Side-chain changes in a nanobody designed against a SpoVG family protein

The target was a SpoVG family protein from an Elusimicrobiota bacterium.

Target sequence: MERQKDMLGLETKVRVLREPMAFGSAHLLGFAELVIGGAFVIRDIRILKVGKDGGEAVFVAFPSRRWNGKGEEKKFYDVAFPITAESYRLATASILKAFEEAGAKA

Starting nanobody, numbered sequentially along the chain: QVQLVESGGGLVQAGGSLRLSCAASGSILYINQMGWYRQAPGKQRELVAAINVGDRTKYADSVKGRFTISRDNAKNTVYLQMNSLKPGDTAVYYCNLWGFRHSGTYDYWGQGTQVTVSS

The predicted pose of the binder on its target:
């Protein structure tokens, strides 16, 4: 029986890096995996620290691929991610909470 | 496309309270953090409070203990409860949503709401 509260049955696993790694203009802090309904997994979800003037924040970066389209600069496109606002919020919240709990124990 | 509507600003005496609201319409997919910034005349815009989708909060030191950020996901709304207001809190307050997609960040800003605290 599928759970009423969590229609997708989302489970997350997070691995925090000992030291942040440079990742373009951001810093890679760790990785996550998202298990969906006990049946599918999204791996290679990155946890990134991004700065802007006067502050910084932690973001969840779902898997993406590089695209070399005609006449355009190289771009990245997310390829595996929740496509509804509620599912995106739930998945991202679960990953961020797990990341902060794991980081607090370091 | 996301549109942000701030409300709740106004004139208040020192020691008083105001509650700011920011309602987001349209798709808020990819948003990781919501927050409030303020800008006083002649000063740079500064972060006042932020809350991420995992409910972790941040506050500027100058407002810690007096201001509380919260959100209502059902209404796509973020709130700033401002208590024990001081003349130094006078500023235009801006709602901000900050997201990440396709290996880059982006944000949305409201047009701002004036808060004026008289002594």
């Amino acid at each position: 029986m599928e759970r009423q509260k969590d229609m997708l049955g989302l489970e997350t696993k997070v691995r925090v890096l000992r030291e942040p790694m440079a990742f373009g203009s951001a810093h890679l802090l760790g990785f996550a995996e998202l298990v969906i309904g006990g049946a599918f997994v999204i791996r290679d979800i990155r946890i990134l620290k991004v700065g802007k003037d006067g502050g910084e924040a932690v973001f969840v970066a779902f898997p993406s691929r590089r695209w070399n389209g005609k006449g355009e600069e190289k771009k990245f496109y997310d390829v595996a991610f929740p496509i509804t606002a509620e599912s995106y919020r739930l998945a991202t919240a679960s990953i961020l909470k797990a990341f902060e709990e794991a980081g607090a124990k370091a | 496309q996301v549109q942000l509507v701030e409300s709740g600003g106004g004139l208040v005496q020192a020691g008083g309270s105001l509650r700011l609201s920011c309602a987001a319409s349209g798709s808020i997919l990819y948003i990781n953090q919501m927050g409030w910034y303020r800008q006083a005349p002649g000063k740079q815009r500064e972060l006042v409070a932020a809350i991420n989708v995992g409910d972790r909060t941040k506050y500027a030191d100058s407002v810690k203990g007096r201001f509380t950020i919260s959100r209502d996901n059902a209404k796509n709304t973020v709130y700033l409860q401002m208590n024990s207001l001081k003349p130094g809190d006078t500023a235009v307050y801006y709602c901000n949503l900050w997201g990440f997609r396709h290996s880059g960040t982006y944000d949305y800003w409201g047009q701002g709401t004036q808060v004026t605290v008289s002594s």

All structures and binding effects here are model predictions and may differ from what experiments would show.

Step 1 changed the starting binder, the initial parent sequence, from L to K at position 29, N to T at 32, K to E at 58 and G to K at 99. In CDR1, L29 had packed on target T84 and Y88, while N32 had contacted F59 and hydrogen-bonded to Y88 and the V60 backbone. Binder K58 had bonded to the target E56 backbone, and G99 had grazed F59. The variant was predicted to bind far less tightly and was discarded. It could not be placed reliably, leaving the responsible change unknown.

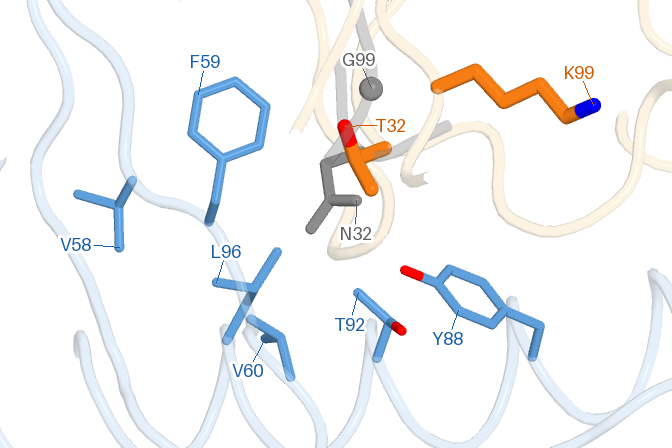
N to T at 32 and G to K at 99, overlaid on the parent pose near target F59, V60 and Y88, with old side chains gray, new ones orange and target residues blue. In every panel, a dashed line is a polar contact in that particular model; some don't hold up in repeat predictions, and the text doesn't count them.

Step 2 changed R to L at position 101 in CDR3, where the arginine had only brushed target D78. The predicted effect was a large reduction in binding, and the parent sequence stood. No dependable pose emerged. A positive charge near D78 may have helped, but so slight a contact did not explain the loss.

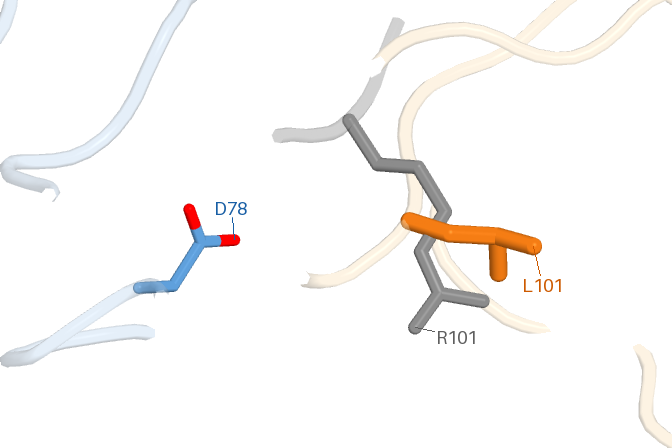
R to L at 101, beside target D78.

Step 3 combined Y to F at position 30, I to L at 31, N to L at 32 and D to E at 55. Binder Y30 had packed on target F81 and Y88, N32 had hydrogen-bonded to V60 and Y88, and I31 and D55 had skimmed Y88 and K97, respectively. The result was a far looser binder in the model and was dropped. Binder F30 and L31 lay against target Y88, but L32 and E55 made no lasting contact. Leucine cannot replace the hydrogen bonds of asparagine, which may have contributed.

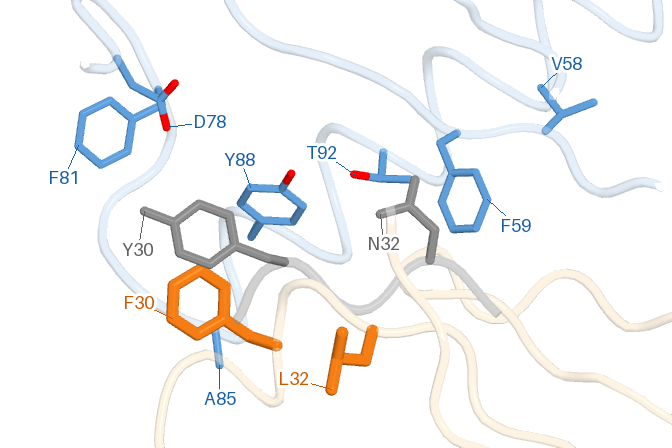
Y to F at 30 and N to L at 32, with target F59, F81, A85 and Y88.

Step 4 changed L to F at position 29, Y to R at 30, V to I at 53 and R to P at 101. Binder L29 and Y30 had flanked target Y88, V53 had rested on R89, T92 and A93, and R101 had grazed D78. The set was expected to weaken binding greatly and was not kept. Without a trustworthy pose, the effects of added bulk, charge and proline rigidity could not be separated.

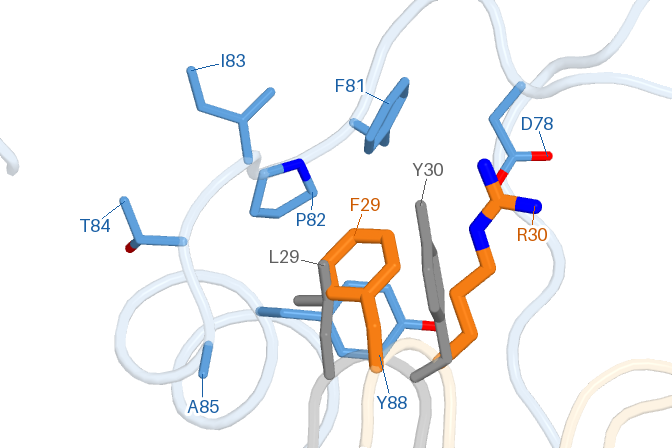
L to F at 29 and Y to R at 30, near target F81, T84 and Y88.

Step 5 changed N to G at position 32, N to Q at 52, R to S at 101 and T to D at 105. Binder N32 had bonded to target V60 and Y88, N52 had packed on L96, R101 had lain near D78, and T105 had covered V50 and F59. The variant was predicted to bind much less tightly and was rejected. Its placement was uncertain, although aspartate would plausibly suit the nonpolar V50 and F59 surface poorly.

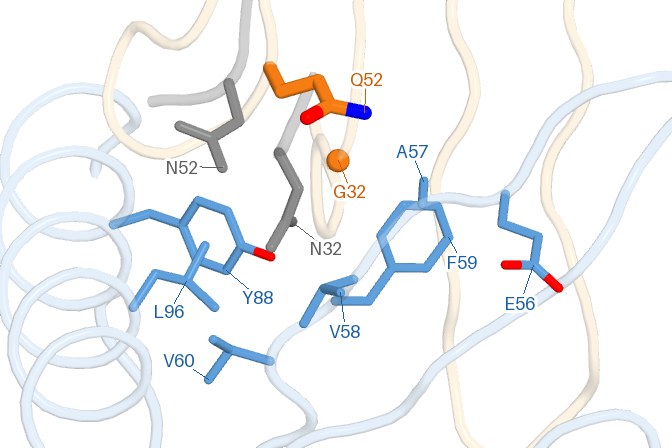
N to G at 32 and N to Q at 52, near target V60, Y88 and L96.

Step 6 changed L to Y at position 29, where leucine had packed on target T84 and Y88. Computed binding was reduced, so leucine stayed. The tyrosine lay on target A85 and Y88, while binder Y30 lost F81 and binder N32 lost its bond to Y88. The larger ring probably disturbed the seating of its CDR1 neighbors.

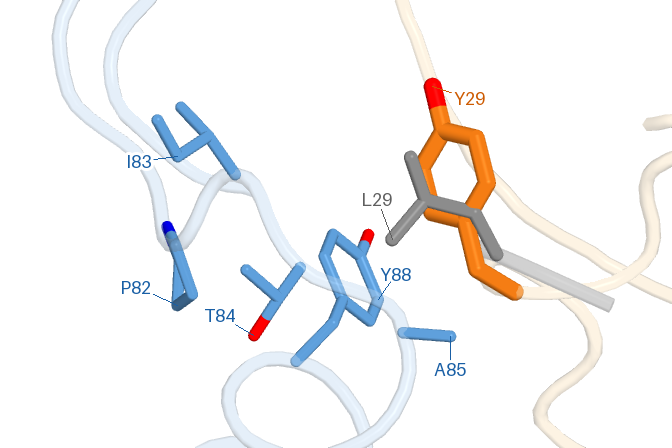
L to Y at 29, beside target T84, A85 and Y88.

Step 7 changed T to S at position 105 in CDR3, where threonine had rested on target V50 and F59. This gave a looser predicted binder and was set aside. Serine scarcely reached V50, and the hydrogen bonds of binder H102 around target D78 rearranged. The threonine methyl group likely supplied useful packing on this hydrophobic strand surface.

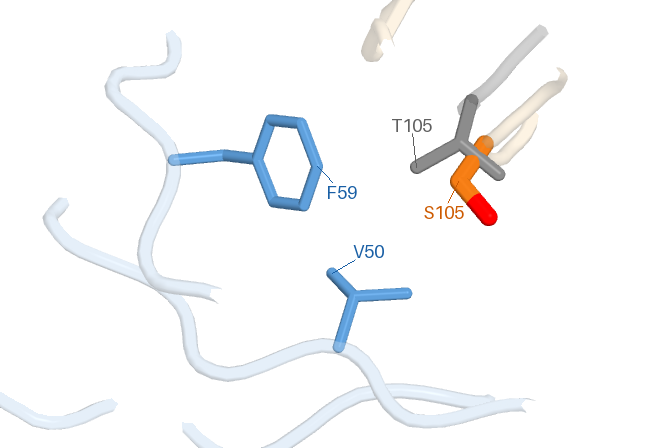
T to S at 105, with target V50 and F59.

Step 8 changed V to I at position 53 in CDR2, where valine had packed on the target helix at R89, T92 and A93. The change was expected to improve binding and entered the parent sequence. Isoleucine contacted target Y88, R89 and T92, and binder Y30 gained a hydrogen bond to the P82 backbone. Framework R71 and N73 no longer lay against target R89. The longer side chain may have fitted the helix better while easing repulsion between the arginines.

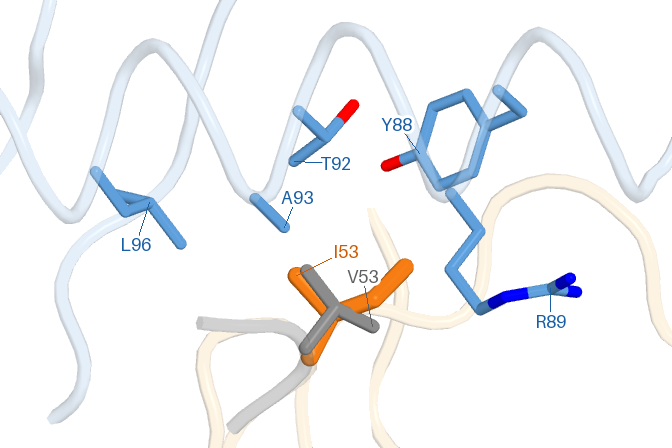
V to I at 53, with target Y88, R89, T92 and A93.

Step 9 changed G to R at position 104, a CDR3 site without persistent target contact. The variant was predicted to bind less tightly and was not adopted. Arginine also found no partner, and binder Y30 lost its bond to target P82. Local contacts did not account for the decline.

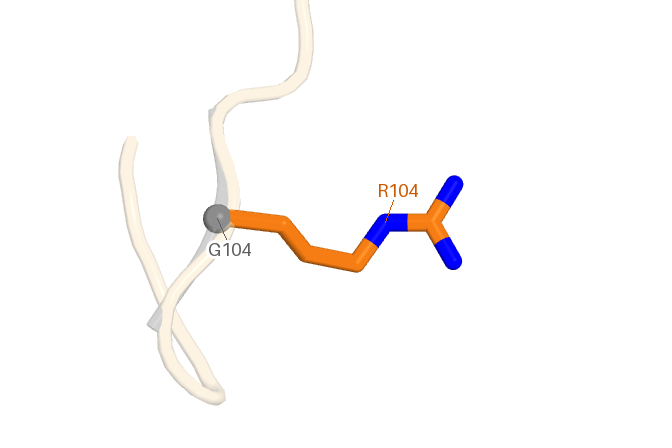
G to R at 104, with no target residue close enough to draw.

Step 10 changed G to R at position 54, R to H at 56, N to R at 96 and S to L at 103. Binder G54 had skimmed target A93 and K97, R56 had packed on E100, N96 had hydrogen-bonded to K52, and S103 had bonded to S64 and contacted F76. Predicted binding fell sharply, and the parent sequence was retained. No reliable complex was obtained. The new arginines might have been repelled by target K97 and K52.

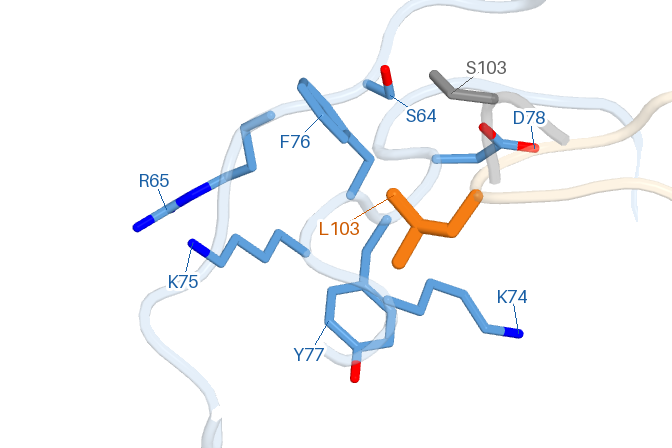
S to L at 103, overlaid on the parent pose near target S64 and F76.

Step 11 changed F to H at position 100 in CDR3, where phenylalanine had packed on target L48, F59 and A61. The modelled binder was far looser, so phenylalanine remained. Histidine kept F59 and A61 but lost L48, and binder Y30 lost its bond to target P82. A smaller, more polar ring was probably a poor match for this hydrophobic patch.

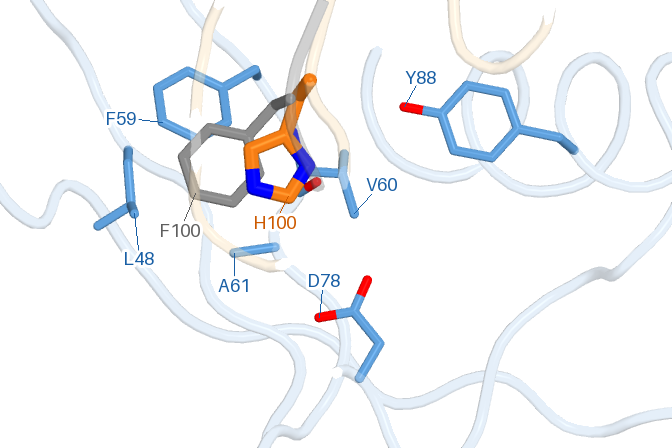
F to H at 100, with target L48, F59 and A61.

Step 12 changed Y to G at position 30, R to K at 56, G to K at 99 and F to M at 100. Binder Y30 had engaged target F81, P82 and Y88, R56 had lain on E100, G99 had grazed F59, and F100 had covered L48, F59 and A61. The set was expected to weaken binding severely and was discarded. Its pose was unresolved. Loss of the ring at 100 was a plausible contributor, given step 11.

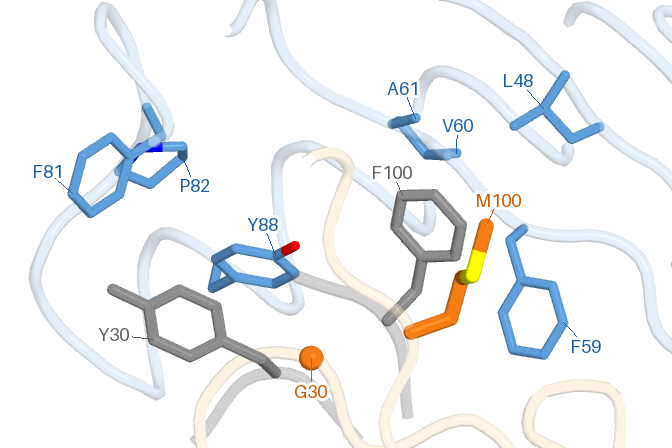
F to M at 100 and Y to G at 30, near target L48, F59, F81 and Y88.

Step 13 changed L to F at position 29, Y to R at 30, H to N at 102 and T to A at 105. Binder L29 and Y30 had packed around target Y88, H102 had contacted F76 and Y77 and hydrogen-bonded to D78, and T105 had rested on V50 and F59. The variant was predicted to bind far less tightly and went no further. No convincing pose was found, though a ring at 29 and a smaller residue at 105 echoed steps 6 and 7.

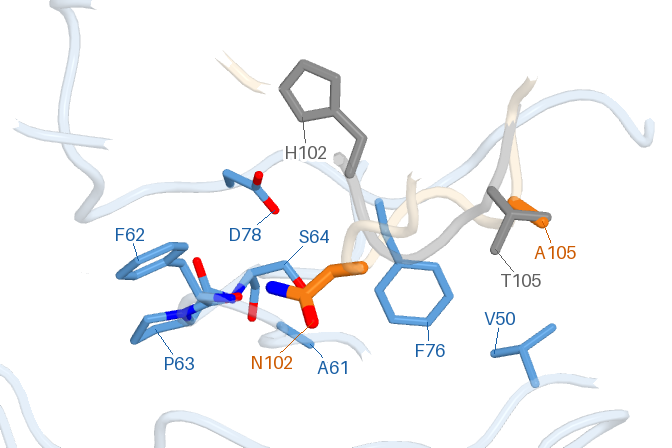
H to N at 102 and T to A at 105, overlaid on the parent pose near target V50, F76 and D78.

Step 14 changed L to F at position 29, I to V at 53, G to H at 99 and R to K at 101. Binder L29 had packed on target T84, A85 and Y88, and I53 on Y88, R89 and T92, while G99 and R101 had brushed F59 and D78, respectively. Computed binding was greatly reduced, leaving the parent sequence unchanged. Binder F29 and H99 kept their predecessors' contacts, but V53 lost target Y88, K101 lost D78, and Y30 lost F81 and P82. Reversing step 8 probably explained part of the loss.

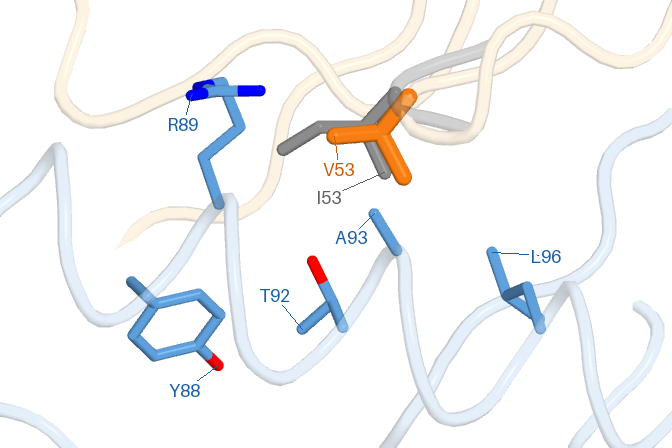
I to V at 53, with target Y88, R89, T92 and A93.

Step 15 changed L to I at position 29, G to A at 54, H to N at 102 and G to R at 104. Binder L29 had lain on target T84, A85 and Y88, G54 had skimmed A93 and K97, H102 had engaged F76, Y77 and D78, and G104 had been free of steady contact. The resulting binder was predicted to be tighter and became the parent sequence. Binder I29 kept the leucine's partners, N102 preserved the hydrogen bonds to target D78, and R104 just reached K74. Binder A54 packed on target A93, L96 and K97, suggesting that its methyl filled a gap. No change could be credited individually, and R104 alone had been unfavorable in step 9.

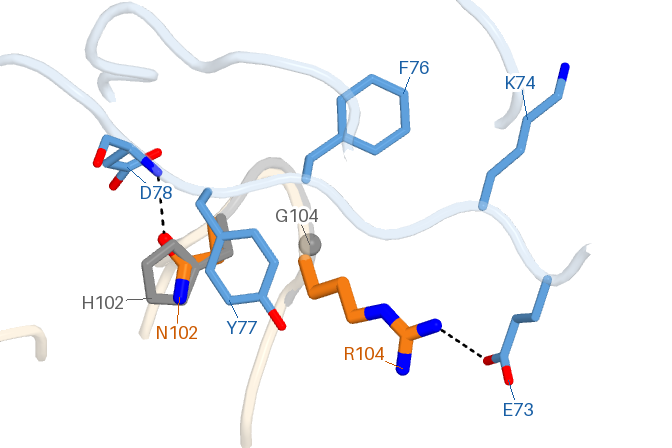
H to N at 102 and G to R at 104, near target K74, F76, Y77 and D78.

Step 16 changed N to G at position 96, G to S at 99, N to P at 102 and S to G at 103. Binder N96 had bonded to target K52, G99 had grazed F59, N102 had bonded to D78, and S103 had engaged S64 and F76. The set was expected to weaken binding greatly and was rejected. The binder could not be positioned with confidence. Proline lacks a backbone amide hydrogen and may have disrupted pairing with target D78.

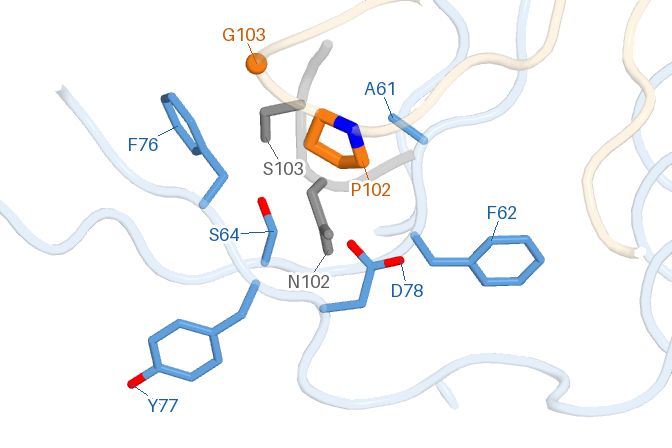
N to P at 102 and S to G at 103, near target S64, F76 and D78.

Step 17 changed I to T at position 28, Y to A at 30, S to G at 103 and D to A at 107. Binder I28 had brushed target A85, Y30 had engaged F81, P82 and Y88, S103 had contacted S64 and F76, and D107 had formed a salt bridge with K52. The variant was predicted to bind more tightly and was kept. The new residues touched the target lightly or, for A107, not steadily. Binder I29 left target A85 and Y88, and N32 left F59, but I31 now packed on A85 and Y88 and Q33 bonded to the E56 backbone. Removing the tyrosine may have let CDR1 resettle, although no change was isolated.

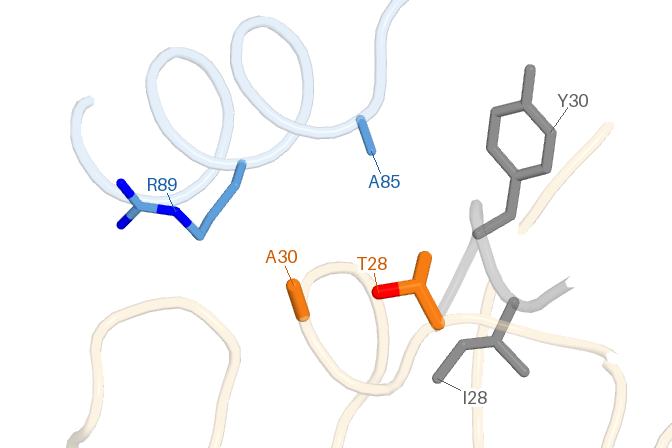
Y to A at 30 and I to T at 28, with the old binder overlaid on the new pose near target A85 and R89.

The best design carried the changes from steps 8, 15 and 17. It had a confidently modelled interface and was predicted to bind far better than the starting nanobody.

Final sequence: QVQLVESGGGLVQAGGSLRLSCAASGSTIAINQMGWYRQAPGKQRELVAAINIADRTKYADSVKGRFTISRDNAKNTVYLQMNSLKPGDTAVYYCNLWGFRNGRTYAYWGQGTQVTVSS

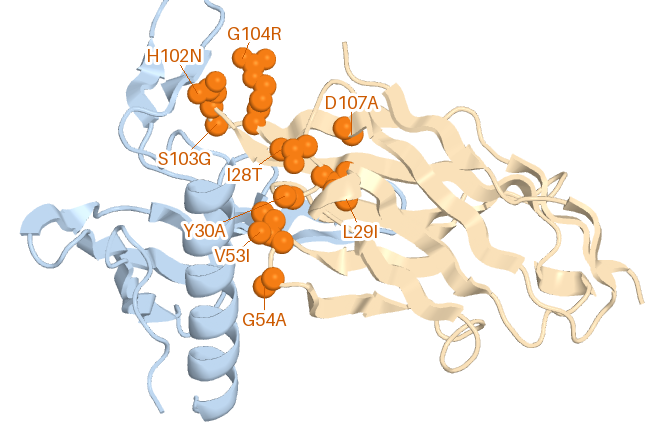
The final complex, with the target pale blue, the binder pale orange and side chains differing from the start as orange spheres.

Overall, the predictions favored hydrophobic cover of the target strands, with binder F100 on L48, F59 and A61, binder T105 on V50 and F59, and the untested W98 spanning V50, K52, A57 and F59. Along the target helix from A85 to K97, they favored aliphatic side chains: binder I31, I53 and A54, of which only I53 was tested alone. Polar anchors completed the interface, with binder R56 pairing with target E100, and binder Q33 and N102 bonding to the backbones of E56 and D78. Binder Y30, S103 and D107 proved replaceable together, despite their contacts.

Single changes argued against tyrosine at binder position 29, histidine at 100, leucine at 101, serine at 105 and an unaccompanied arginine at 104. The predictions also disfavored every variant that replaced binder N32, G99 or R101 or introduced proline into CDR3, although most of that evidence came from combined changes.